# A nanobody against a helix and tail of a Ruminococcus HPr protein

A surface that mixes hydrocarbon, charge and exposed backbone poses a problem for any binder, which must cover the nonpolar parts without leaving polar groups stranded. The target here, the PTS HPr component phosphorylation site protein from Ruminococcus, offered such a surface along a helix and its C-terminal tail. All structures and binding outcomes were computed, and none was measured.

Target sequence: MFSVPVSIKDKKEMIDMFETLAHFPDTVMMLRNGDNTVDAHSLMGFFTIDEKMPIELLLESEPDDNLKQAISKFAFVNA

Starting nanobody: EVQLVESGGGLVEAGGSLRLSCVASGLTSSILAMAWFRQVPGQEREFVSHINVSGGRTYYADSVKGRFTISRDNAKNAMYLQMNELKPDDTAVYYCAALTGLVPSVSRPENYGFWGQGTQVTVSS

Predicted structure:
Amino acid sequence: MFSVPVSIKDKKEMIDMFETLAHFPDTVMMLRNGDNTVDAHSLMGFFTIDEKMPIELLLESEPDDNLKQAISKFAFVNA
Amino acid sequence: EVQLVESGGGLVEAGGSLRLSCVASGLTSSILAMAWFRQVPGQEREFVSHINVSGGRTYYADSVKGRFTISRDNAKNAMYLQMNELKPDDTAVYYCAALTGLVPSVSRPENYGFWGQGTQVTVSS
Repeated sequence: MFSVPVSIKDKKEMIDMFETLAHFPDTVMMLRNGDNTVDAHSLMGFFTIDEKMPIELLLESEPDDNLKQAISKFAFVNA
Repeated sequence: EVQLVESGGGLVEAGGSLRLSCVASGLTSSILAMAWFRQVPGQEREFVSHINVSGGRTYYADSVKGRFTISRDNAKNAMYLQMNELKPDDTAVYYCAALTGLVPSVSRPENYGFWGQGTQVTVSS
């Protein structure tokens, strides 16, 4: 299990992240937000995310270069 | 391979300003983020600031918030640190660092794979 901390600061970024991840339909991805874990390919799941709480993108393994580049704009949250 | 070269350090009186530059060369398309760290002899490297290449997001250590501003010029593969209201406690060697992989924390120096040689900043009273 590989975990990437990510940040979504508003609804526009939420939609952008969902659409970005939709380009990788065969990749199993989950979002963990406190006690809430949702399928990253579920739009309804995305709208249950509380952006004031930490968000983690969960992958089965380290992302390849294409996925890494795609998600990097949401990554690198504060320490 | 990524190479980083810092410049812009020097001696300045307290309350003054300096602008540091870091120019990246080599495999620069692989850079996901860049950061500034600083080090005083006998101490560990301290996180100063971070910039995300793709998203433009920035983070600052509490000790520099409001005084320092990180920015990036993508066309020149350059990163800058504008340092205002300098204090003697800001005296250190300032290092540029780069990430080519995803990491759990941007403030930990062990997560950065590429480093410059450093530039000295000295703030006199």

Numbering runs sequentially along each chain, without an antibody scheme. In the starting model, the nanobody's Leu32, Ala33, His50, Leu99, Leu102, Val103 and Val106 surrounded target Phe76, while its Arg57 formed a salt bridge with target Glu13. Each step mutated the parent sequence, meaning the best design up to that point.

## CDR3 against the helix

From what the model said, Gly101Gln with Leu102Val likely diminished binding greatly. In CDR3, Gly101 had only grazed target Lys68 and Phe76, whereas Leu102 had nestled among Val4, Lys68, Ile71, Ser72 and Phe76. The variant had no reliable pose. Valine may have been too short, but glutamine's share of the loss could not be separated.

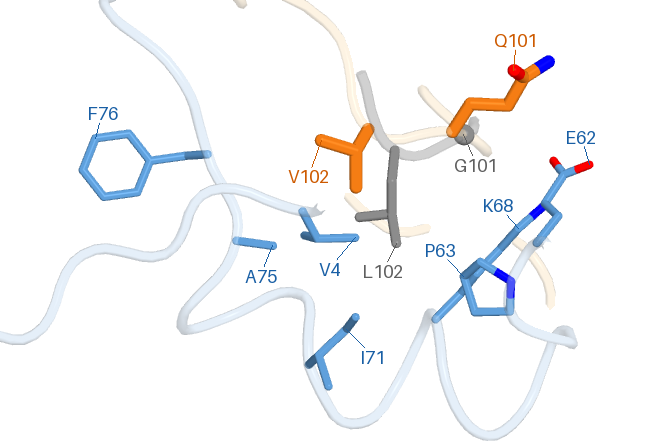
Gly101Gln and Leu102Val near target Val4, Lys68, Ile71 and Phe76, with old side chains gray, new ones orange and target residues blue. In every panel, a dashed line is a polar contact in that particular model; the discussion ignores those that don't recur across predictions.

The Leu102Pro variant was predicted to bind far worse and could not be placed with confidence. Proline reaches less far than leucine and restricts the backbone, so it probably could not fill the same space.

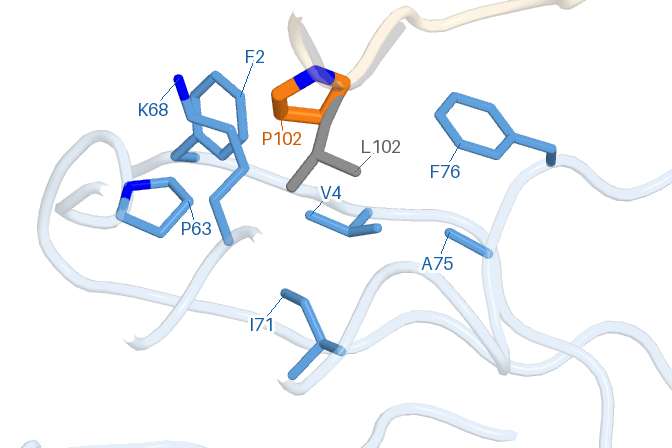
Leu102Pro, laid onto the parent's pose, near target Val4, Ile71 and Phe76.

Applied to the parent sequence, Leu102Lys strongly disfavored predicted binding, again leaving the pose uncertain. A likely cause was the cost of putting a positive charge in a largely nonpolar pocket beside target Lys68.

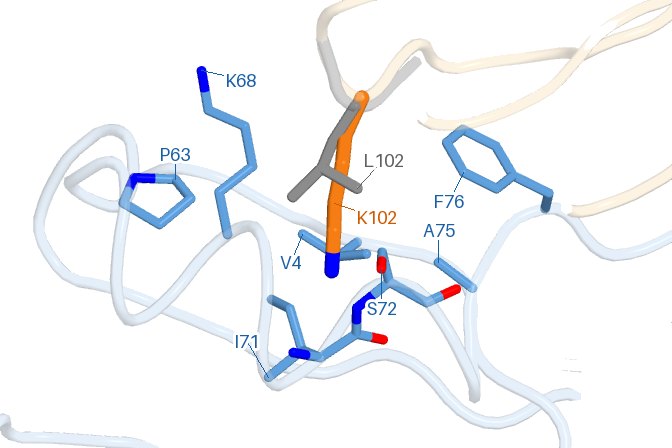
Leu102Lys, laid onto the parent's pose, near target Lys68, Ile71 and Phe76.

For Leu102Phe, expected binding was on par with the parent's. The ring kept leucine's partners and added target Pro63 and Ala75, while nanobody Tyr59 stopped packing against Phe76. The pocket apparently accepted a larger hydrophobe without rewarding it, and the starting design remained the parent.

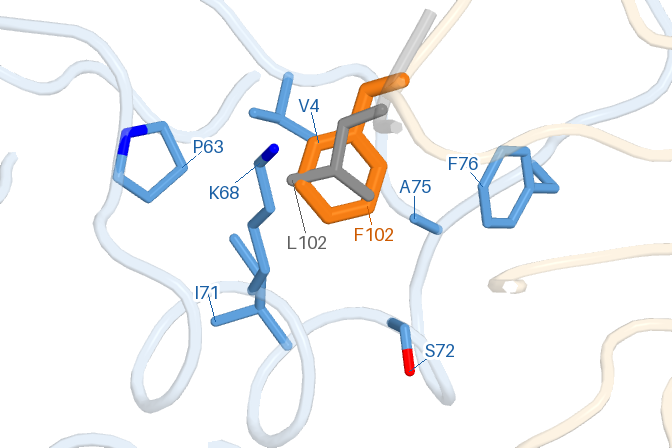
Leu102Phe among target Val4, Pro63, Ile71, Ala75 and Phe76.

## The surroundings of target Phe76 and Lys68

According to the model, Tyr59Pro likely weakened binding. This CDR2 tyrosine had hydrogen-bonded to the backbone of target Phe76 and lain against Phe76, Val77 and Asn78. Proline gave no dependable pose, perhaps because it disturbed the nanobody strand that carries this position.

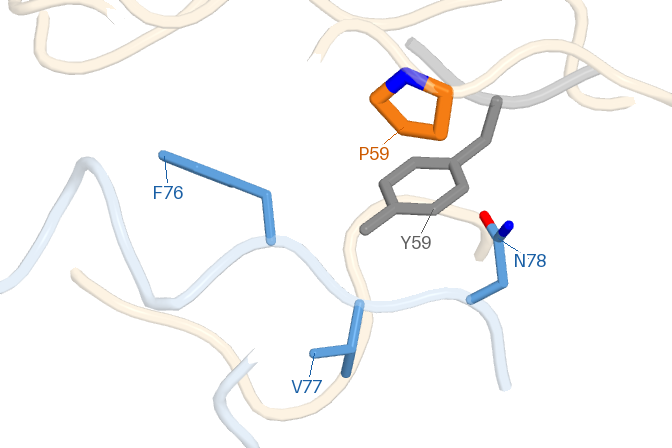
Tyr59Pro beside target Phe76, Val77 and Asn78.

The Gly101Asp variant was predicted to bind better and became the parent sequence. Where glycine had made little contact, aspartate formed a salt bridge with target Lys68, which seemingly outweighed the like charge of nearby Glu62. Nanobody Pro104 and Ser105 also gained hydrogen bonds to the tail, at Asn78 and Ala79 respectively.

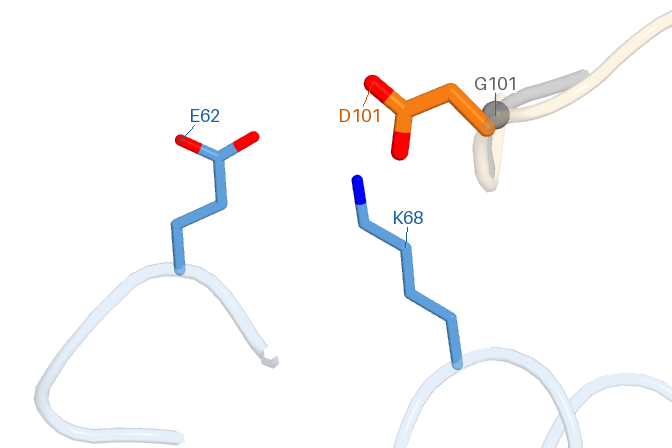
Gly101Asp with target Glu62 and Lys68.

Introduced into this parent, Leu102Phe with Val106Gly sharply disfavored predicted binding, and no trustworthy pose emerged. Val106 had covered target Phe76 and Ala79 and paired its backbone with that of Asn78. Since Phe102 had been tolerated earlier, glycine's missing side chain and added flexibility were the likelier cause, though it was never tested alone.

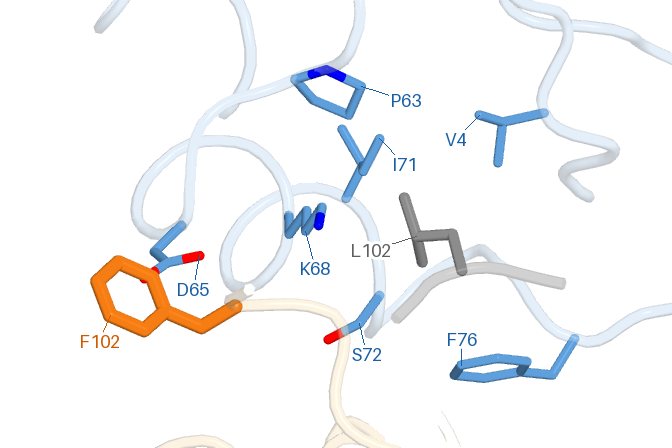
Leu102Phe, laid onto the parent's pose, near target Val4, Ile71 and Phe76.

For Ser54Pro with Asp101Glu, binding was expected to be weaker than the parent's. Glutamate preserved the bridge to target Lys68, still near Glu62. In CDR2, proline exchanged serine's hydrogen bond to Ser72 for contact with Lys73, and nanobody Arg57 and Tyr59 lost hydrogen bonds to Ser7 and Phe76. This suggested a disturbed CDR2, although the longer acid may have contributed.

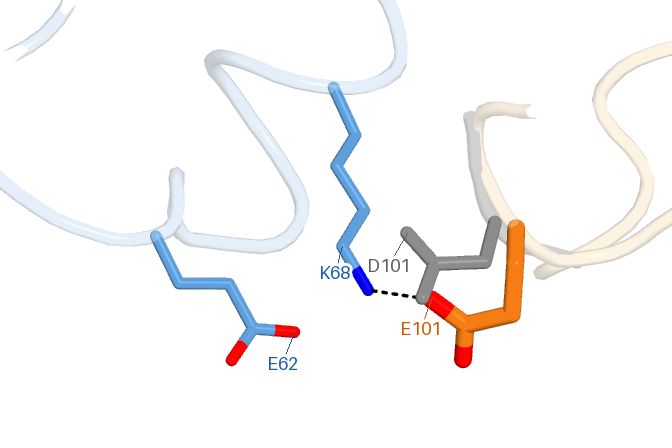
Asp101Glu with target Glu62 and Lys68.

The model indicated that Asn52Arg likely reduced binding severely. This small CDR2 amide had hydrogen-bonded to the backbone of target Ser72 and rested against Phe76. Arginine produced no credible pose, plausibly because it was too long for so close a contact.

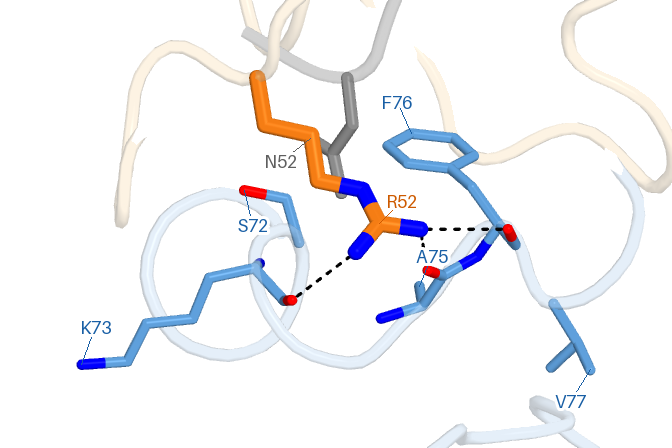
Asn52Arg near target Ser72, Ala75 and Phe76.

## The target's tail and the CDR2 rim

The Ser107Leu variant was predicted to bind worse. This CDR3 serine had touched target Ala79 and hydrogen-bonded to its backbone, whereas leucine only brushed Asn78. The tail's hydrogen bonds to nanobody Pro104 and Ser105 vanished too, suggesting that the bulkier residue had loosened this whole edge.

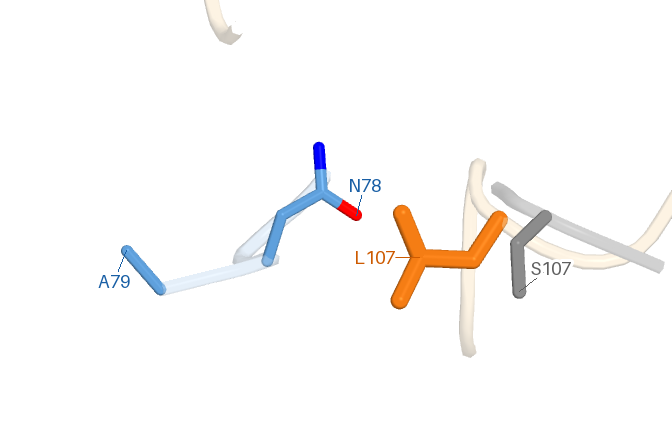
Ser107Leu beside target Asn78 and Ala79.

Applied together, Ser54Tyr and Tyr59Leu favored predicted binding, and both were carried forward. Tyr54 gave up serine's hydrogen bond to target Ser72 but lay against Gln69 and Lys73. Leu59 lacked tyrosine's hydrogen bonds to the Phe76 and Val77 backbone and merely skimmed the tail. Nanobody Asn52 gained a bond to Ala75, while Pro104 and Ser107 lost theirs to the tail. Broader coverage of the helix may have outweighed these losses, but neither mutation was isolated.

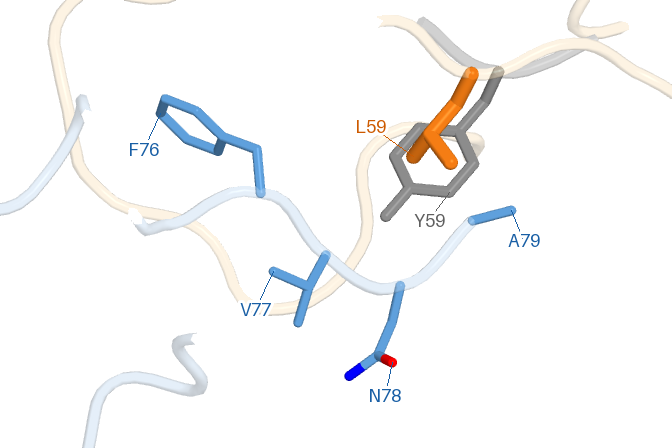
Tyr59Leu beside target Phe76, Val77, Asn78 and Ala79.

For Ser105Tyr, expected binding was stronger than the parent's, making this the new parent sequence. Serine's hydrogen bond to the Ala79 backbone gave way to a ring lying against target Asn78 and Ala79, and nanobody Ser107 regained its own bond to Ala79. CDR3 thus appeared to cover more of the tail while keeping a polar partner for its backbone.

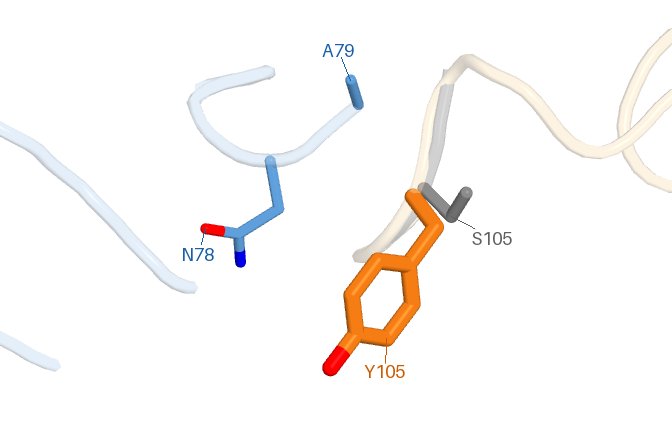
Ser105Tyr beside target Asn78 and Ala79.

## The helix face and its margins

By the model's account, Leu102Met likely diminished binding. Methionine retained target Ile71 and Ser72 but lost Val4, Lys68 and Phe76, and nanobody Pro104 left Pro5. Hydrophobicity alone seemed insufficient, as the slender, flexible chain filled the pocket less fully than leucine or phenylalanine.

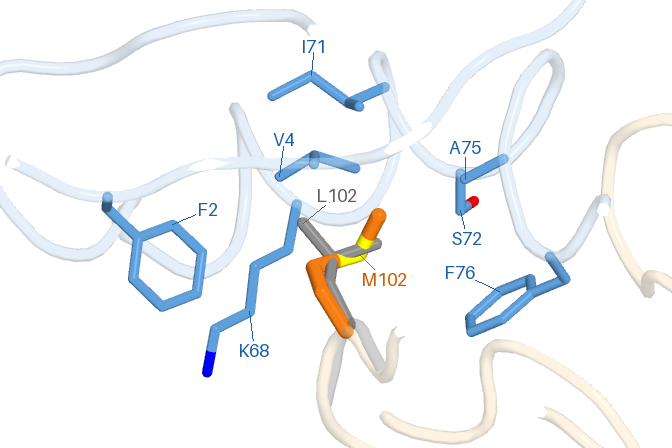
Leu102Met near target Val4, Ile71, Ser72 and Phe76.

The Leu32Arg variant was predicted to bind far worse and yielded no convincing pose. This CDR1 leucine had sat against target Lys68, Gln69, Ser72 and Phe76. Arginine presumably crowded that spot and brought a positive charge too near Lys68.

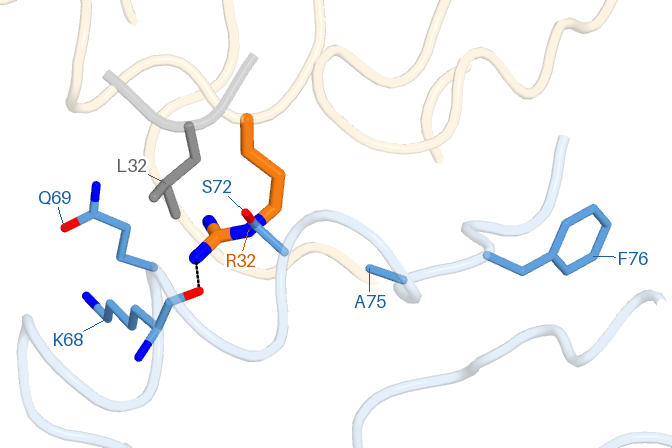
Leu32Arg near target Lys68, Gln69, Ser72 and Phe76.

In the parent sequence, Tyr54Leu was predicted to be binding-neutral, and tyrosine was kept. Tyrosine had contacted target Gln69 in this parent, and leucine reached Lys73 as well, while nanobody Arg57 traded backbone bonds with Ser7 and Phe74 for one with Ala75. An aromatic ring therefore seemed unnecessary here.

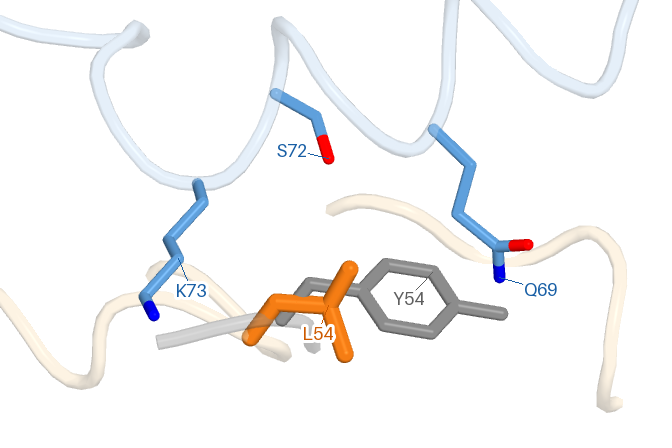
Tyr54Leu beside target Gln69, Ser72 and Lys73.

For Leu99Val with Ser107Tyr, binding was expected to be much weaker than the parent's. In CDR3, Val99 still touched target Phe76 and Tyr107 still touched Ala79, but serine's hydrogen bond was gone. Nanobody Ser29, Leu32 and Asn52 also lost contacts with Gln69, Lys68 and Ala75, respectively. Bulk at 107 may again have been unwelcome, but the local changes did not explain so large a fall, and neither mutation could be singled out.

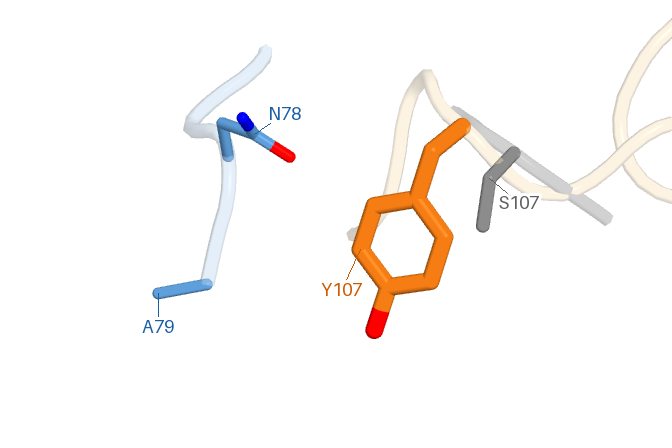
Ser107Tyr beside target Asn78 and Ala79.

## The assembled interface

The best design carried Ser54Tyr, Tyr59Leu, Gly101Asp and Ser105Tyr. Its interface was modelled with confidence, and it was predicted to bind far better than the starting nanobody.

Final sequence: EVQLVESGGGLVEAGGSLRLSCVASGLTSSILAMAWFRQVPGQEREFVSHINVYGGRTLYADSVKGRFTISRDNAKNAMYLQMNELKPDDTAVYYCAALTDLVPYVSRPENYGFWGQGTQVTVSS

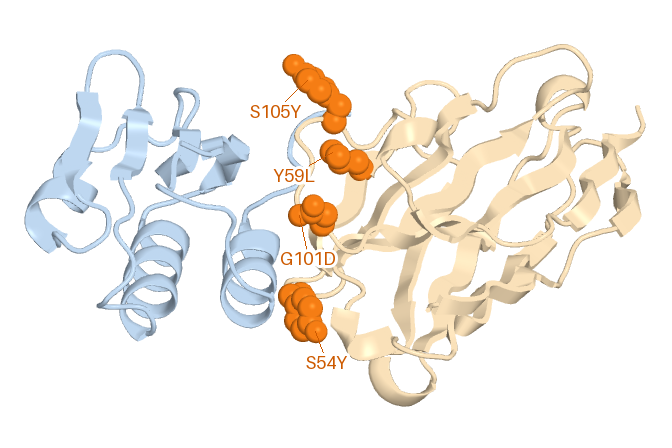
The final complex, with the target pale blue, the nanobody pale orange and the side chains that differ from the start as orange spheres.

## What the target asks of a binder

The predictions favored a snug, uncharged enclosure for target Phe76, built around nanobody Leu32, Leu99, Val103 and Val106. Position 102 needed to fill the neighboring pocket at Val4 and Ile71, which leucine did and phenylalanine matched. Around this core, the models favored Asp101 opposite target Lys68 and a compact Asn52 against the helix backbone, with the untested Arg57 bridging to Glu13. Tyrosine or leucine suited position 54, and the tail was best served by Tyr105 beside a small, hydrogen-bonding Ser107.

The predictions disfavored long basic side chains at 32, 52 and 102, proline at 59 and 102, methionine at 102 and bulk at 107. Valine at 99 or 102, glycine at 106, proline at 54 and glutamine or glutamate at 101 appeared only in pairs predicted to bind worse, so their individual effects remained uncertain.